Engineer: The surface this minibinder covers on the ATP-dependent RNA helicase RhlE, from Pseudomonadota, spans helices, strands and loops, with many leucines and phenylalanines and several aspartates.

The target sequence is: MNFAKLGLIEPLLRTLQQLDYTTPTPVQAKAIPAVLAGRDLMAAAQTGTGKTAGFALPVLQRLALEGEKVASNSIRALVLVPTRELAEQVHNNVREYAEHLPLSTYAVYGGVSINPQMMRLRRGVDLLVATPGRLLDLFRQNAVKFNQVQTLVLDEADRMLDLGFAEEPAIGVRRAAPQAPDAVVFCHVL

The starting binder is: LILFYLLVEVLKKGPPENPPSKEALEYIEELKDYASKKATEEQKKELERYFNEIKEIYEERHR

Analyst: All structures and binding verdicts here come from computation, not measurement. Mutations are in the binder, and each variant is compared with the template, the best design so far.

Engineer: Does the binder attach better after E17N?

Analyst: Yes, it is predicted to attach better, and this becomes the template. Loop residue E17 has no steady contact, while asparagine grazes target L190. Binder L7 loses target L154, but binder N18 gains a hydrogen bond to the backbone of target G38, so the benefit may be indirect.

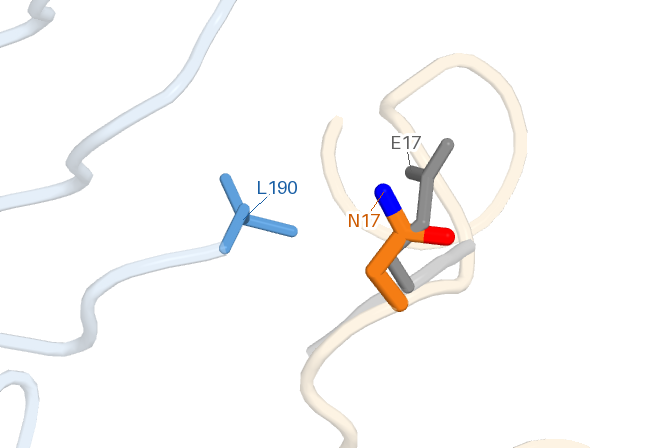
E17N beside target L190, with the old side chain gray, the new one orange and target residues blue. Dashes in these pictures mark polar contacts in a single prediction; the description keeps to bonds found in a majority of the models.

Engineer: Which way does K13L shift affinity?

Analyst: Downward in the prediction, so the template stays. In helix 1, lysine lies against target F146, and leucine adds target F139. That looks chemically suitable, but binder N18 loses its contacts with target G38 and V189, which may outweigh it.

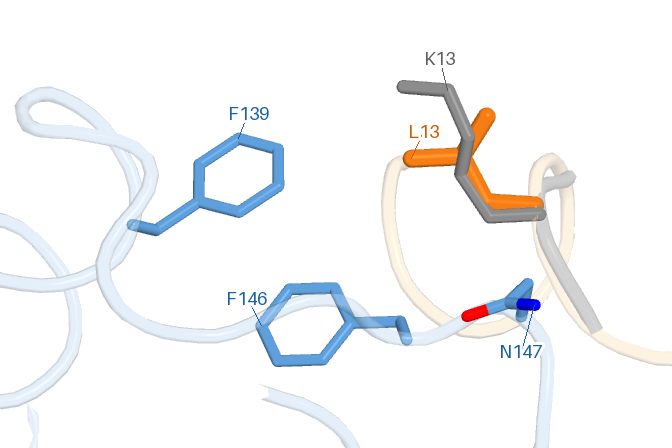
K13L with target F139, F146 and N147.

Engineer: Is L1N+K13L tolerated without loss of affinity?

Analyst: Yes, predicted affinity even improves, and both mutations carry forward. L1 has no stable partner, whereas N1 hydrogen-bonds to the backbone of target L161 and rests against G164 and F165. Binder I2 gains a backbone hydrogen bond with target G164, and position 13 trades target F146 for F139. Since K13L alone does worse, the credit points to L1N, whose polar amide probably anchors the start of helix 1.

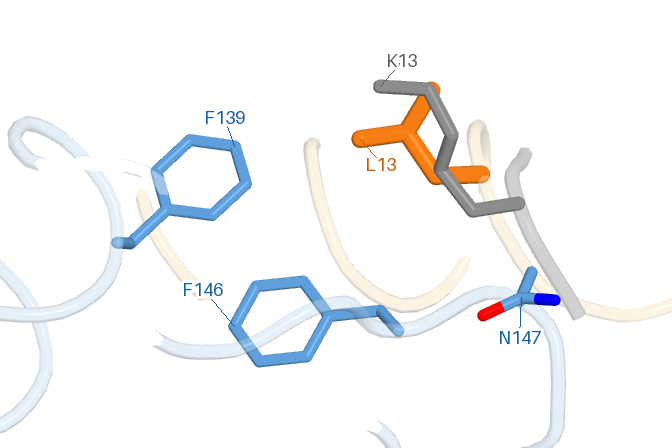
K13L, from L1N+K13L, with target F139, F146 and N147.

Engineer: Does the P20E variant bind more tightly than the template?

Analyst: No, far less tightly in the model. The loop proline sits against target H188, while glutamate forms a salt bridge with target R39 instead. The binder shifts, and its N1 loses target L161 and G164. The charge pair apparently cannot repay that disruption.

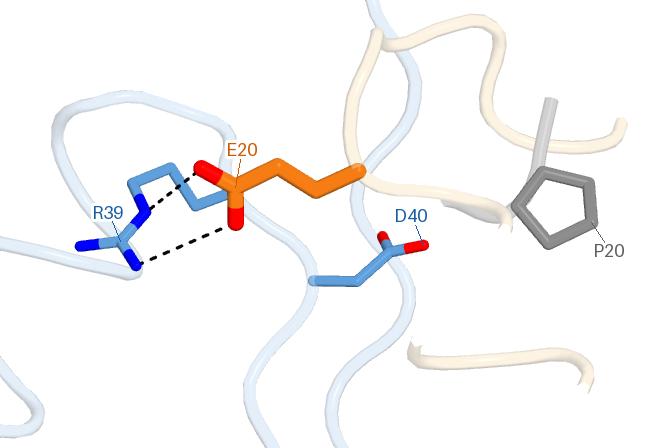
P20E near target R39 and D40, with the old binder laid onto the new pose.

Engineer: True or false: L6I changes binding very little.

Analyst: True, as computed, and the template stays. In helix 1, L6 touches target P132, L135, L136 and F146. Isoleucine keeps only P132 and L135, suggesting that the other contacts are dispensable here.

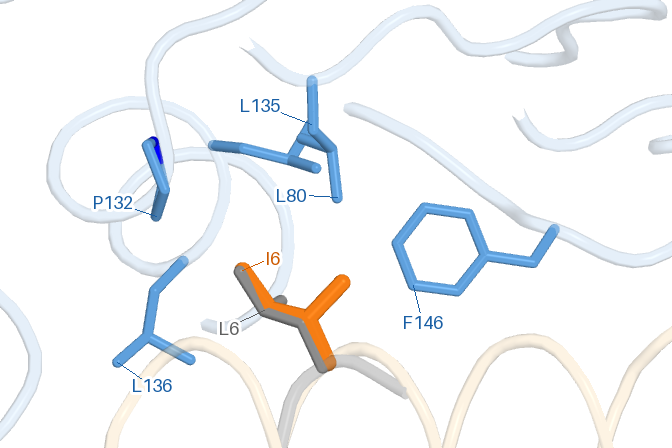
L6I among target L80, P132, L135, L136 and F146.

Engineer: How does A35L+K37M look for binding?

Analyst: Poor; predicted binding deteriorates sharply. In helix 2, A35 touches target L161 and leucine adds F165, while position 37 has no lasting contact either way. Binder N1 and I2 lose their hydrogen bonds to the target backbone. Bulk at 35 may crowd that anchor, though neither mutation is isolated.

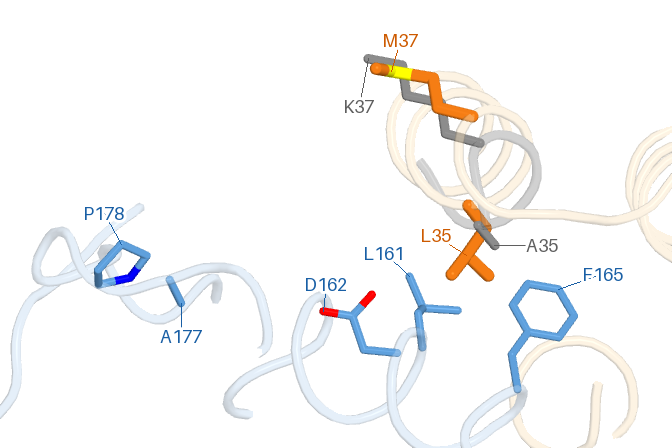
A35L+K37M with target L161, D162 and F165.

Engineer: Does I2V+A24R make the binder attach better?

Analyst: No, it is expected to attach much less well. In helix 1, valine keeps isoleucine's contacts with target P132 and L136 but loses G164. In helix 2, A24 fits against target D40 and F186; arginine gives up F186, forming a salt bridge with D40 and a hydrogen bond to the H188 backbone. The binder moves, perhaps to accommodate the long side chain, but either mutation could be responsible.

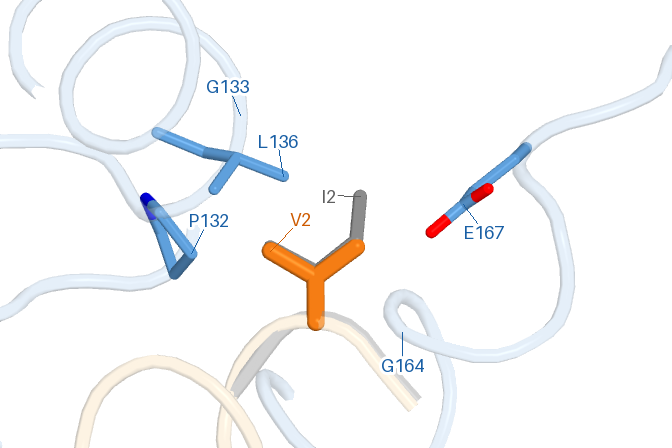
I2V with target P132, L136 and G164.

Engineer: In which direction does L6N+E9Q move affinity?

Analyst: Neither; predicted affinity is about unchanged, so the template stands. N6 keeps target L135, drops L136 and F146, and hydrogen-bonds to the P132 backbone, possibly offsetting the lost packing. Along the same helix, Q9 lies against target F139 and F146 as glutamate does, so that charge seems unnecessary.

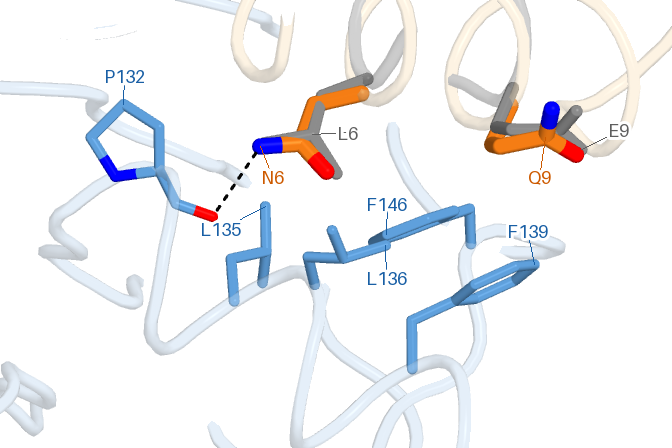
L6N+E9Q with target P132, L135, L136, F139 and F146.

Engineer: Can the binder take L6Y+L13I without losing affinity?

Analyst: No, the predicted loss is large. Tyrosine reaches target L80, beyond leucine's contacts, and hydrogen-bonds to the backbones of P132 and L136. Position 13 moves from target F139 to F146 and N147. The binder is displaced and its N1 and I2 hydrogen bonds disappear. The ring may be too bulky, although L13I could contribute.

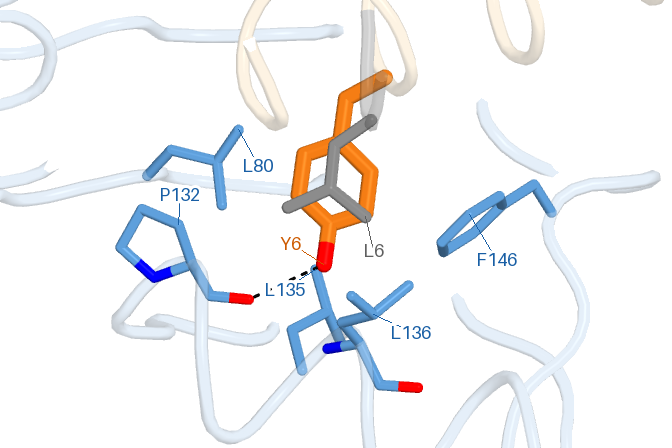
L6Y among target L80, P132, L135, L136 and F146.

Engineer: Does Y27V+A35I bind more tightly than the template?

Analyst: No, much less tightly, by prediction. In helix 2, Y27 spans target strand residues M42, V184 and F186, and the shorter valine misses V184. I35 touches target L161, as alanine does. The pose changes and the N1 and I2 hydrogen bonds are lost again. Shorter reach at 27 and crowding at 35 are both plausible causes.

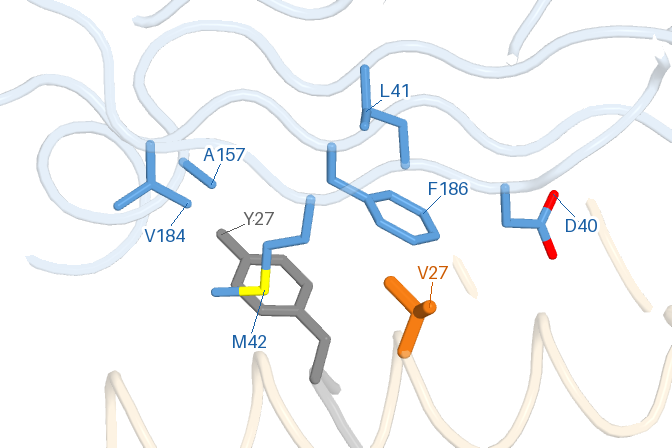
Y27V with target M42, V184 and F186.

Engineer: True or false: N1L+L13Q makes little difference to binding.

Analyst: False; modelled binding deteriorates. Q13 leaves target F139 for F146, hydrogen-bonding to its backbone. Leucine at 1, with no side-chain amide, gives up target L161, G164 and F165. This fits the earlier evidence for N1, though Q13 may share the blame.

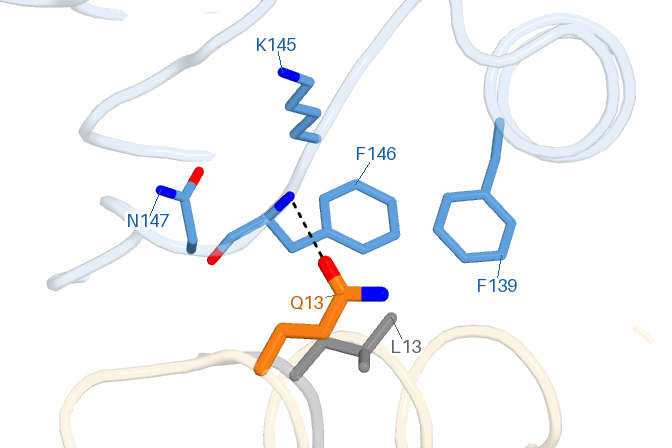
L13Q with target F139, K145, F146 and N147.

Engineer: What is the outlook for P15K+Y27R?

Analyst: Poor, with weaker binding predicted. Loop residue P15 touches target N147, whereas lysine forms a salt bridge with target E68, meets Q148 and makes a backbone hydrogen bond with V149. R27 retains only target M42, and the binder shifts, losing its N1 hydrogen bond. A charged group probably suits that hydrophobic strand patch badly, but the two effects are not separated.

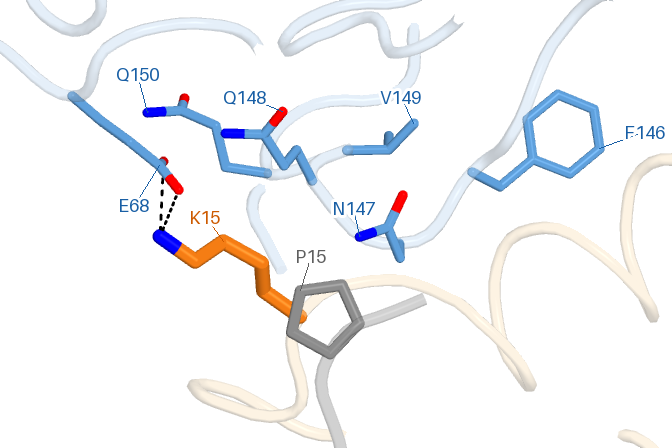
P15K with target E68, N147, Q148 and V149.

Engineer: After G14S+P20F, does the binder attach better?

Analyst: Yes, better attachment is predicted, and both loop mutations join the template. G14 only brushes target F146 and N147, while serine settles against V149. F20 keeps proline's partner, target H188, and an aromatic ring may suit the histidine better. Either mutation could supply the gain.

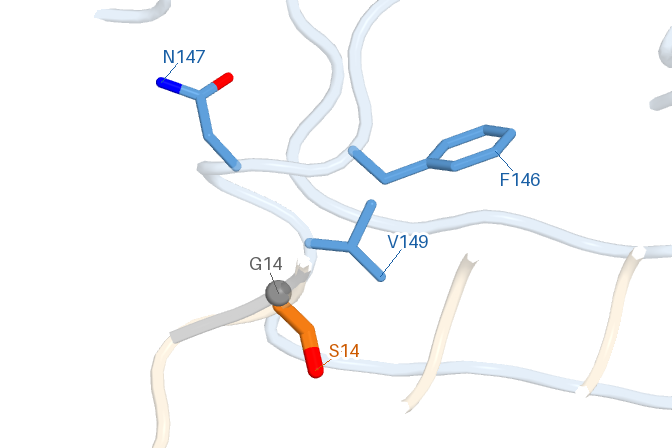
G14S with target F146, N147 and V149.

Engineer: Where does A24N+L31I send affinity?

Analyst: Steeply downward, in the prediction. N24 hydrogen-bonds to target D40 but loses alanine's contact with F186. L31 touches target A157 and L161, and isoleucine keeps only L161. Binder Y34 also loses target L161 and D162, suggesting that the pair seats helix 2 less well.

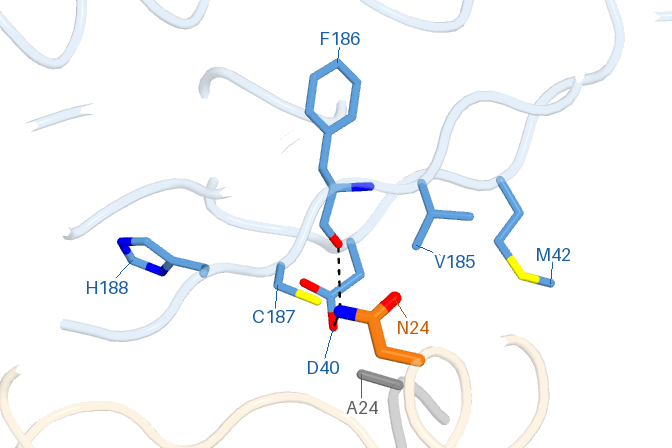
A24N with target D40, M42, F186 and H188.

Engineer: Is Y27L tolerated with affinity intact?

Analyst: No, computed affinity falls. In this template tyrosine touches target M42 and V184, and leucine reaches only M42. This single mutation suggests that hydrophobicity is insufficient without the ring's reach.

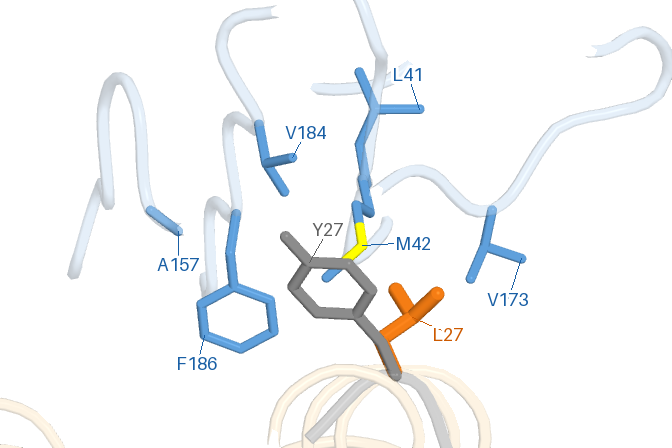
Y27L with target M42, V184 and F186.

Engineer: Does the F20E variant hold the target more tightly?

Analyst: No, less tightly, as modelled. Glutamate abandons the ring's contact with target H188 and just skims D40, a like charge. Binder Y58 picks up target H188, but binder N1 and S21 lose hydrogen bonds. Glutamate thus trails both proline and phenylalanine, plausibly because it leaves the histidine.

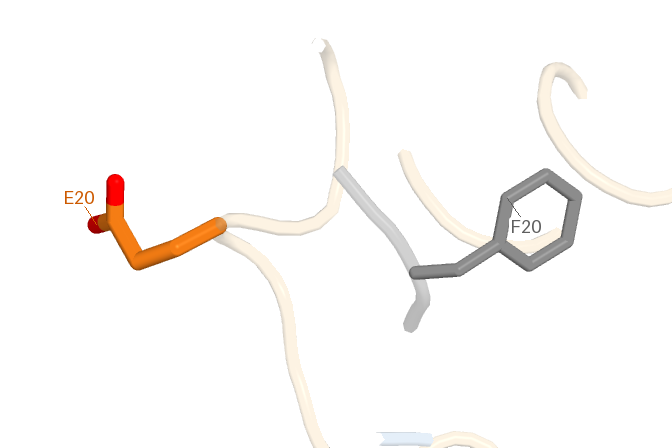
F20E, with the old binder laid onto the new pose and no target residue near enough to draw.

Engineer: True or false: F20Y+L31S leaves binding much the same.

Analyst: False; predicted binding weakens. Tyrosine stays against target H188 and adds a hydrogen bond through its own backbone. The small, polar S31 keeps target L161 but loses A157, and binder N1 loses its hydrogen bond. Reduced hydrophobic packing at 31 is a reasonable explanation, though unproven.

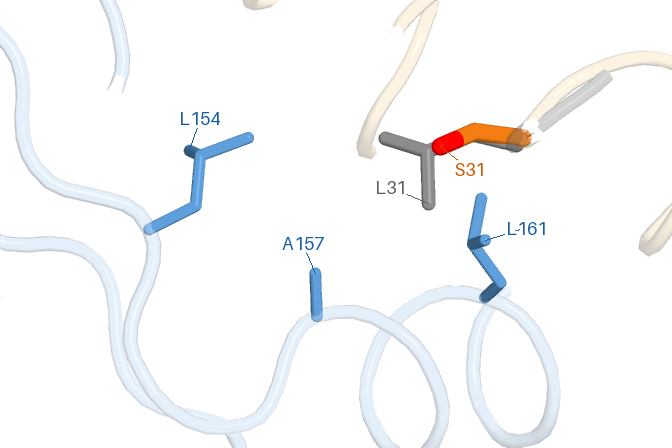
L31S with target L154, A157 and L161.

Engineer: Which design is best overall?

Analyst: The one carrying L1N+K13L+G14S+E17N+P20F. It is predicted to bind far better than the start, with a confidently modelled interface.

Its sequence is: NILFYLLVEVLKLSPPNNPFSKEALEYIEELKDYASKKATEEQKKELERYFNEIKEIYEERHR

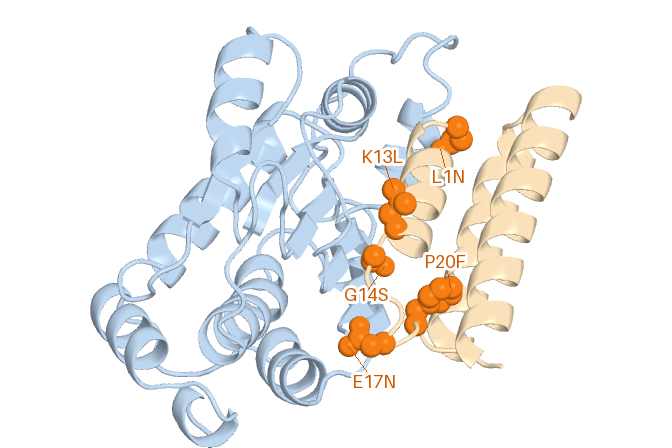
The whole final complex, with the target pale blue, the binder pale orange and side chains that differ from the start as orange spheres.

Engineer: What does this target want from a binder?

Analyst: The predictions favor a largely hydrophobic helix 1 face against target P132, L136, F139, F146 and L161, with asparagine at binder position 1 bonding to the target backbone. On helix 2 they favor a long aromatic at 27 and, judging only from paired mutations, leucine at 31 and alanines at 24 and 35. Binder S21 supplies polar contacts to target D40, as binder Y34 and K38 do to target D162. In the binder's loop, they favor N17, and S14 together with F20 against target H188.

Binder positions 6 and 9 appear to accept modest changes. The predictions argue against glutamate at 20, a shorter side chain at 27 and, less certainly, bulk at 6, 24 or 35. They also disfavor new salt bridges or hydrogen bonds that come with a shifted binder or a released N1 anchor.